The target was a YgjP-like metallopeptidase domain-containing protein from Gammaproteobacteria.

Target sequence: MFDRRLHALLEQTLWVADEPPLRIQTMQTQWGSCSPNGRITLNPHLVKTPRECIDYVILHELCHIAEHNHSERFYRLLTQVMPHWEKVKARLDGMAALVLSGLPKLDND

Starting minibinder sequence: MSPKQLLRDFVERLSAEEAEAMLREQRRADRLNRRLGARMERRLRARGVPPDSAEARAWRELFAIIEQFLLAFEVLAERRIRRARAQ

Folding the sequences together gives this model.
């Protein structure tokens, strides 16, 4: 499922020159991450969230391929591929306490 | 060939000097596109067109397509320049 969502979203992200490596790994405080070399890690617990939230996390990490920080350019890229991302993030943050144990809601990382 | 592949191939063929020159043009184009988009939004408002209307959304989508291309070009060109300088 995540691999299929990644491939679909790669068609929308013109700045991602090469398909990033994808790793699935349980993380206590994060839904996803992007390494300095462009590997995307997704939390398997993300499967418990709506598809729109899964897409948001993947797109968020794809924007990190272009911008390591949450700069203006990061948010311009994210807005271009998911204009309603703020609503989706709020929905996902609301689920974080129930799905990810013992820690604050997932933030911009 | 997809638009992504076409853009990537084009940028990868550039020299660092060509990429820098085109990046200066891209930055100018990005400023102009944002300014034109803002003018269109003001005209729609002056005409009483609701910001959530189909017409307003269509105009925003048009300018957004242009912006995405310009942002993608910026990212790829900067990557090309960095790779050329790292050798």
């Amino acid at each position: 499922m995540f691999d299929r969502r990644l491939h679909a979203l790669l068609e929308q992200t013109l700045w991602v020159a090469d398909e990033p490596p994808l790793r699935i790994q349980t993380m206590q405080t994060q839904w996803g991450s992007c390494s300095p070399n462009g590997r995307i890690t997704l939390n398997p617990h993300l499967v418990k969230t709506p598809r729109e939230c899964i897409d948001y996390v993947i797109l968020h990490e794809l924007c990190h391929i272009a911008e390591h920080n949450h700069s203006e350019r990061f948010y311009r890229l994210l807005t271009q591929v998911m204009p309603h991302w703020e609503k989706v993030k709020a929905r996902l943050d609301g689920m974080a306490a129930l799905v990810l144990s013992g820690l604050p809601k997932l933030d911009n990382d | 060939m997809s638009p992504k592949q076409l853009l990537r191939d084009f940028v990868e063929r550039l020299s660092a000097e060509e990429a820098e020159a085109m990046l200066r043009e891209q930055r100018r184009a990005d400023r102009l596109n944002r300014r034109l988009g803002a003018r269109m939004e003001r005209r729609l408002r002056a005409r009483g067109v609701p910001p959530d209307s189909a017409e307003a959304r269509a105009w925003r989508e048009l300018f957004a397509i242009i912006e995405q291309f310009l942002l993608a070009f910026e990212v790829l060109a900067e990557r090309r320049i960095r790779r050329a300088r790292a050798q």

All structures and outcomes described here were computed predictions, and none was tested experimentally.

The starting design served as the initial lead. The first variant changed binder lysine 4 to leucine. Lys4, in helix 1, had hydrogen-bonded to the backbone of target Leu10, Thr13 and Val16 and rested against Leu14. Modeling suggested that the binder lost affinity. No reliable binding pose emerged, probably because leucine could not donate those hydrogen bonds.

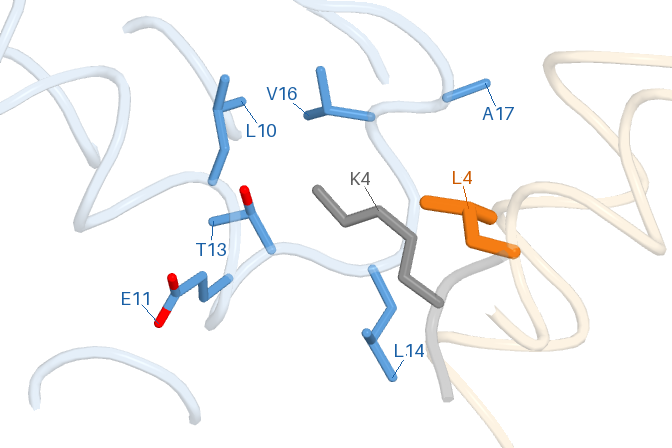
Lysine 4 to leucine near target Leu10, Thr13 and Val16, with the old side chain gray, the new one orange and target residues blue. Dashes in these pictures mark polar contacts in a single prediction; only those that persist from model to model count as bonds in the text.

The next variant changed binder lysine 4 to arginine and glutamate 74 to aspartate. Glu74, in helix 3, had formed a salt bridge with target Arg73. Predicted binding fell relative to the current lead, and the binder could not be placed with confidence. Both charges were conserved, suggesting that side-chain length or shape mattered at one or both positions.

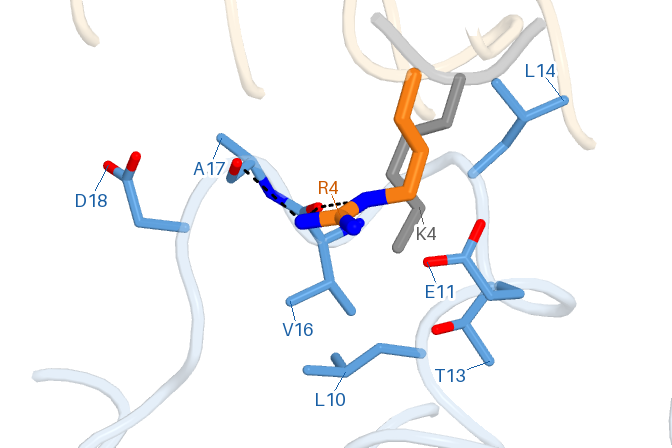
Lysine 4 to arginine near target Leu10, Thr13 and Val16.

Binder arginine 8 to tyrosine was paired with leucine 76 to phenylalanine. Arg8 had touched target Ala17 and hydrogen-bonded to its backbone, while Leu76 had contacted target Trp15 and Ala17. The binder's modeled hold was about the same, and the lead was kept. Tyr8 lay against Ala17 and Phe76 against Trp15, so aromatic packing may have offset the lost contacts.

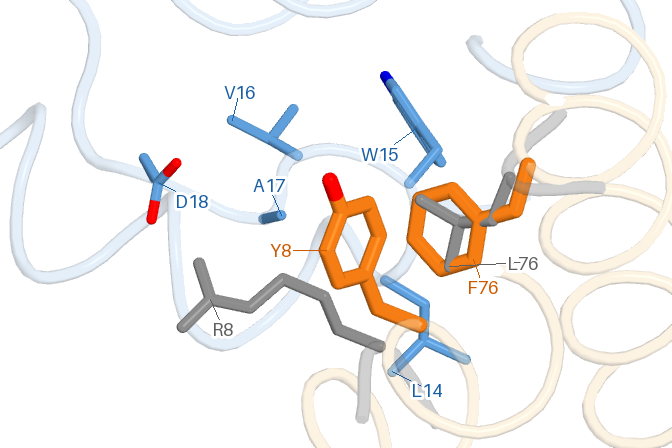
Arginine 8 to tyrosine and leucine 76 to phenylalanine beside target Trp15 and Ala17.

Another variant changed binder arginine 8 to glutamate and glutamine 68 to glutamate. Gln68 had packed against target Leu14 and Gln80. Compared with the current lead, this binder showed a predicted loss of affinity. It had no dependable pose. Negative charge may have been unfavorable beside nonpolar Leu14 or near target Asp18.

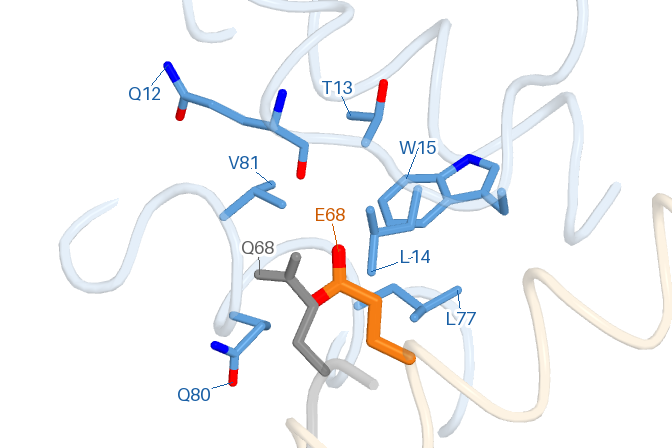
Glutamine 68 to glutamate among target Leu14, Trp15, Leu77 and Gln80.

Binder leucine 76 to methionine altered the side chain touching target Trp15 and Ala17. Modeling suggested that affinity was roughly retained, and the replacement was not adopted. Met76 touched only Ala17. Binder Val75 left target Trp15 and Ala66, while binder Leu71 reached Trp15, suggesting that packing was redistributed without net benefit.

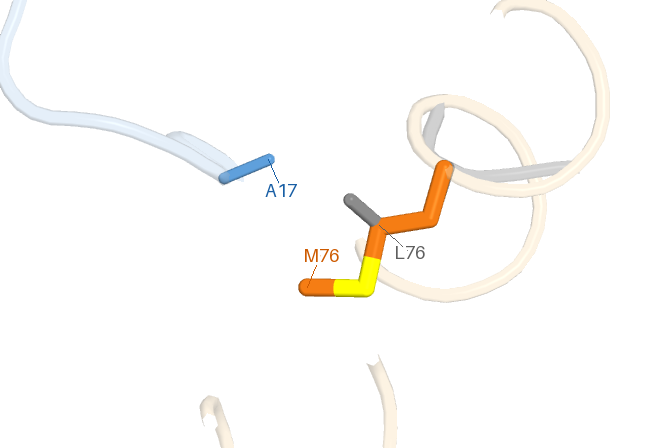
Leucine 76 to methionine beside target Ala17, with the old binder overlaid on the new pose.

Binder lysine 4 to histidine was combined with glutamate 67 to aspartate. Lys4 had engaged the target backbone, and Glu67 had made a salt bridge with target Arg76 and a hydrogen bond with Gln80. Per the model, binding moved downward. No trustworthy pose was found. Either shorter side chain may have failed to reach its partners.

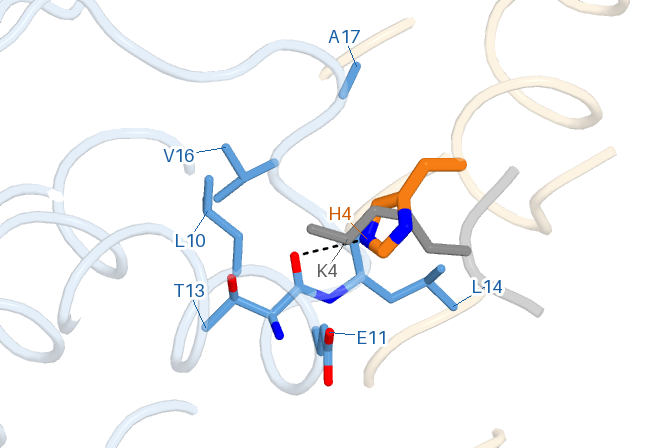
Lysine 4 to histidine near target Leu10, Thr13 and Val16.

Binder alanine 64 to glycine removed a methyl group from a residue that had only grazed target Gln80. The predicted hold was essentially unchanged, so the lead stayed. The Gly64 backbone and binder Gln68 hydrogen-bonded to Gln80, perhaps balancing lost packing and glycine's lower helix propensity.

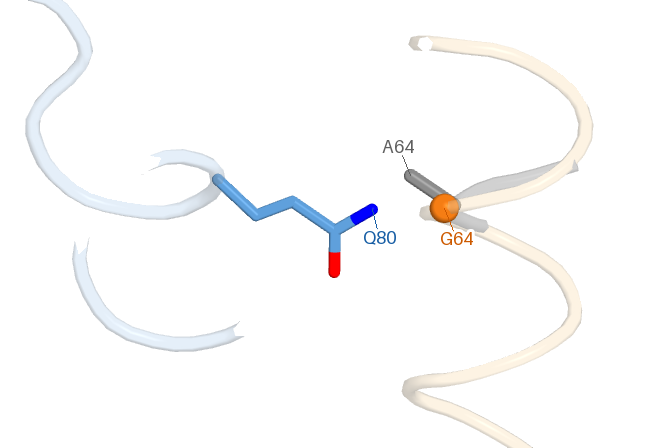
Alanine 64 to glycine beside target Gln80, with the old binder overlaid on the new pose.

The next variant changed binder alanine 64 to leucine and leucine 71 to glutamate. Leu71 had rested on target Arg76 and Leu77. Against the current lead, it showed a loss of computed affinity, and its placement was uncertain. Burying a charge against Leu77 was a plausible cause, although added bulk at position 64 could also have contributed.

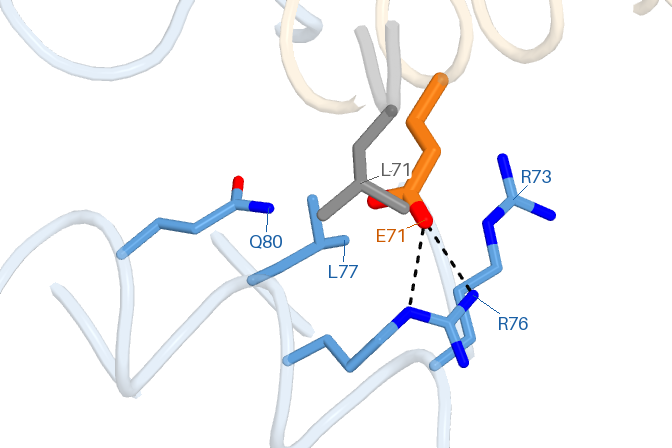
Leucine 71 to glutamate near target Arg73, Arg76 and Leu77.

Binder glutamate 61 to arginine was paired with alanine 72 to glycine. Glu61 had made no persistent target contact, whereas Ala72 had packed against target Leu14 and Trp15. Modeling suggested a large gain in affinity, and this variant became the current lead. Arg61 also lacked a persistent contact, and Gly72 only brushed Trp15. However, binder Gln68 gained hydrogen bonds to the Leu14 backbone and target Gln80, and binder Leu71 met Trp15 as Val75 left it. Removing the methyl group may have let helix 3 settle differently, but its effect was not separated from that of the charge reversal.

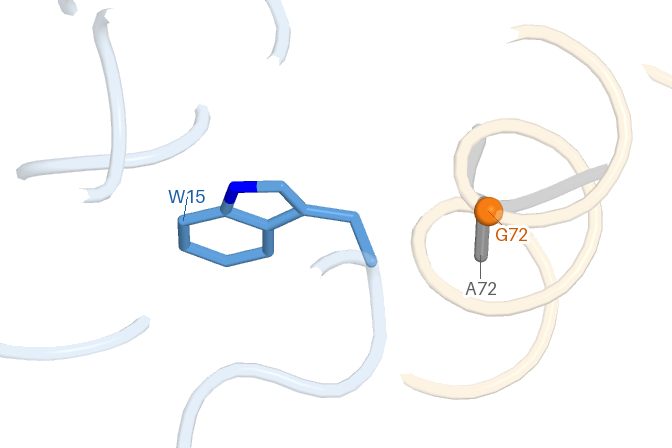
Alanine 72 to glycine beside target Trp15, with the old binder overlaid on the new pose.

Binder glutamate 74 to arginine and valine 75 to alanine were tested together. Glu74 had paired with target Arg73, and Val75 had touched target Ala66. Predicted binding moved upward, and both replacements were carried forward. Ala75 packed against target Trp15, while Arg74 sat near the similarly charged Arg73, as did binder Arg34. Binder Asp30 gained a salt bridge to Arg73, and binder Ser2 a hydrogen bond to target Glu11. The new interactions may have outweighed the repulsion, though neither replacement could be credited alone.

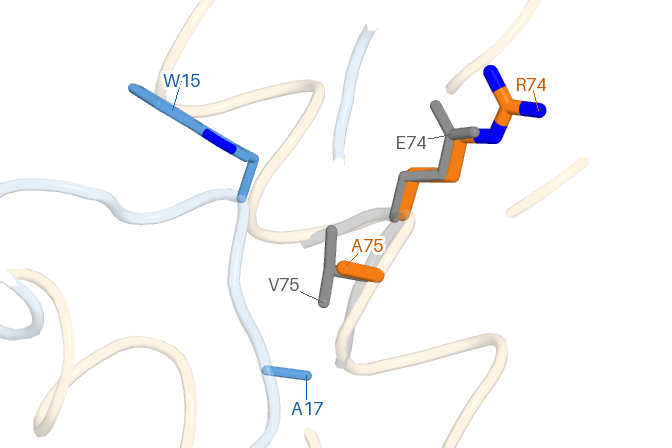
Glutamate 74 to arginine and valine 75 to alanine, shown with target Trp15 and Ala17 and the old binder overlaid on the new pose.

Another variant changed binder glutamate 67 to alanine and arginine 83 to isoleucine. In the current lead, Glu67 formed salt bridges with target Arg73 and Arg76, and Arg83 with target Asp18. The binder's modeled hold was much weaker. Neither new residue kept a stable target contact, so the loss of charge pairing at either or both sites was the likely cause.

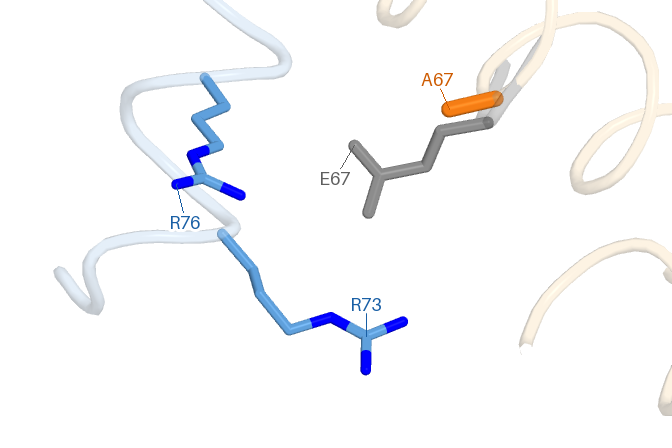
Glutamate 67 to alanine near target Arg73 and Arg76.

Binder glutamine 68 to methionine replaced a residue that had hydrogen-bonded to the backbone of target Leu14 and touched Leu14, Trp15 and Leu77. Compared with the current lead, the variant showed a predicted gain in affinity and took its place. Met68 lay against target Trp15 and Gln80. A flexible, nonpolar side chain may have suited this largely hydrophobic patch well enough to make up for the hydrogen bond.

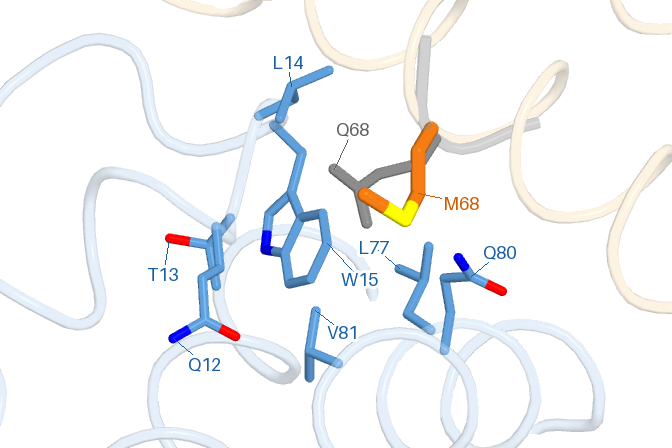
Glutamine 68 to methionine among target Leu14, Trp15, Leu77 and Gln80.

Binder arginine 60 to tryptophan changed a helix 3 residue with no lasting target contact. Modeling suggested that the binder lost affinity. Trp60 packed against target Arg76 and Thr79, and binder Met68 reached target Leu14 and Leu77. These added contacts did not explain the decline.

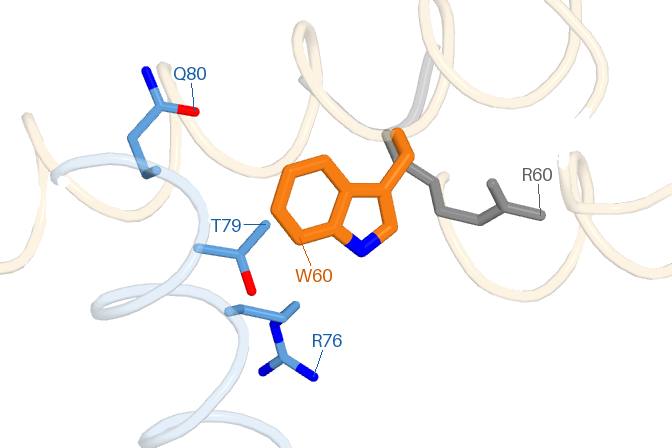
Arginine 60 to tryptophan near target Arg76, Thr79 and Gln80.

Binder arginine 60 to tryptophan was then combined with aspartate 52 to glycine, at a loop position that also lacked a lasting target contact. Per the model, binding dropped below that of the current lead. Gly52 did not engage the target, and Trp60 again met target Arg76 and Thr79. The shared tryptophan replacement was the likelier cause.

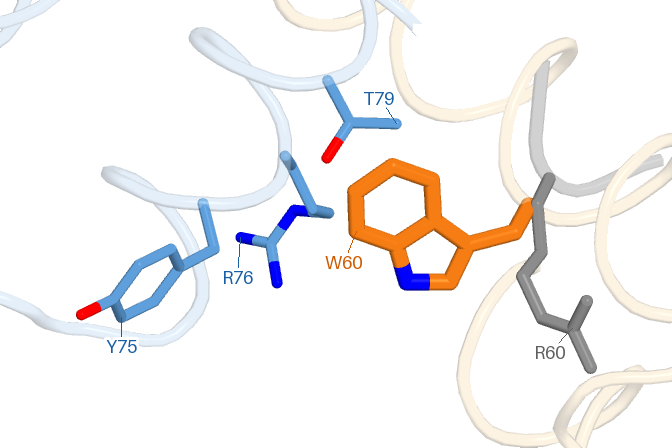
Arginine 60 to tryptophan near target Tyr75, Arg76 and Thr79.

The next variant changed binder arginine 61 to glutamate and glutamate 67 to aspartate. Arg61 had lightly touched target Gln80, and Glu67 had bridged target Arg73 and Arg76. The predicted hold was far weaker. Glu61 still grazed Gln80, but Asp67 paired only with Arg73. Aspartate was probably too short to span the arginines, although the charge reversal at position 61 may also have mattered.

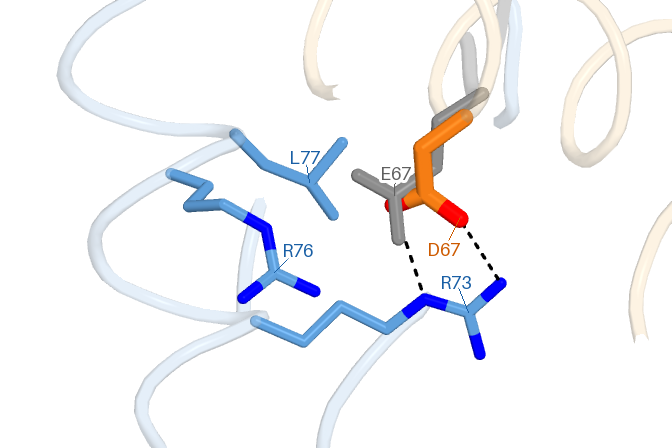
Glutamate 67 to aspartate near target Arg73, Arg76 and Leu77.

Binder leucine 71 to phenylalanine enlarged a side chain lying against target Arg73 and Leu77. In comparison with the current lead, this variant showed a large loss of predicted affinity. Phe71 kept those partners and added target Ala66. The contacts gave no clear explanation, though the rigid ring may have fitted the space poorly.

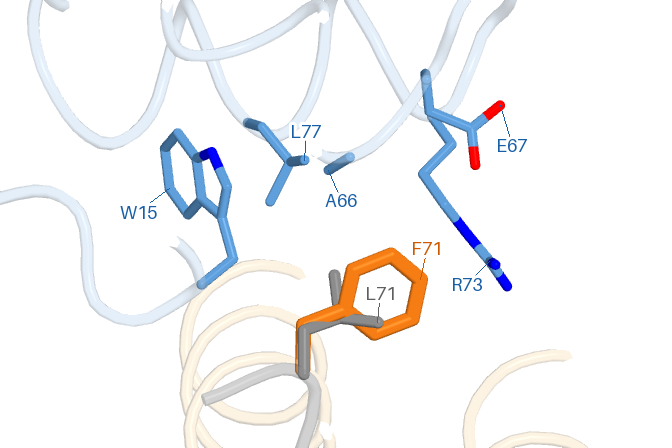
Leucine 71 to phenylalanine among target Trp15, Ala66, Arg73 and Leu77.

The best design overall carried glutamate 61 to arginine, glutamine 68 to methionine, alanine 72 to glycine, glutamate 74 to arginine and valine 75 to alanine. It was predicted to bind far better than the starting design, with a confidently modeled interface.

Final sequence: MSPKQLLRDFVERLSAEEAEAMLREQRRADRLNRRLGARMERRLRARGVPPDSAEARAWRRLFAIIEMFLLGFRALAERRIRRARAQ

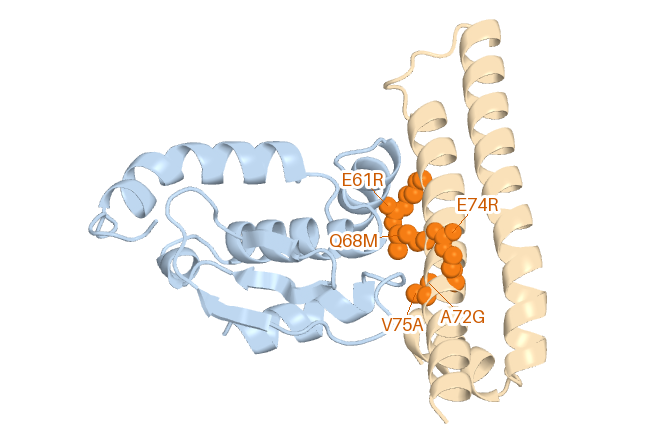
The final complex, with the target pale blue, the binder pale orange and side chains that differ from the start as orange spheres.

Overall, the predictions favored a binder with a compact nonpolar center flanked by charged anchors. These anchors were Lys4, donating hydrogen bonds to the backbone of target Leu10, Thr13 and Val16; Glu67, spanning target Arg73 and Arg76, with binder Asp30 also pairing with Arg73; and Arg79 and Arg83, facing target Asp18. Against the target surface around Leu14, Trp15 and Leu77, the predictions favored methionine at binder position 68 and leucine at 71. Small residues at 72 and 75 were favored together with arginines at 61 and 74, though their separate contributions remained unknown. Binder position 76 tolerated other hydrophobic side chains, and 64 tolerated glycine.

The predictions disfavored leucine at binder position 4, tryptophan at 60 and phenylalanine at 71, even though the aromatic residues added contacts. Less certainly, because the evidence came from paired replacements, they also disfavored arginine or histidine at 4, shorter side chains at 67, isoleucine at 83 and negative charge at 68 or 71.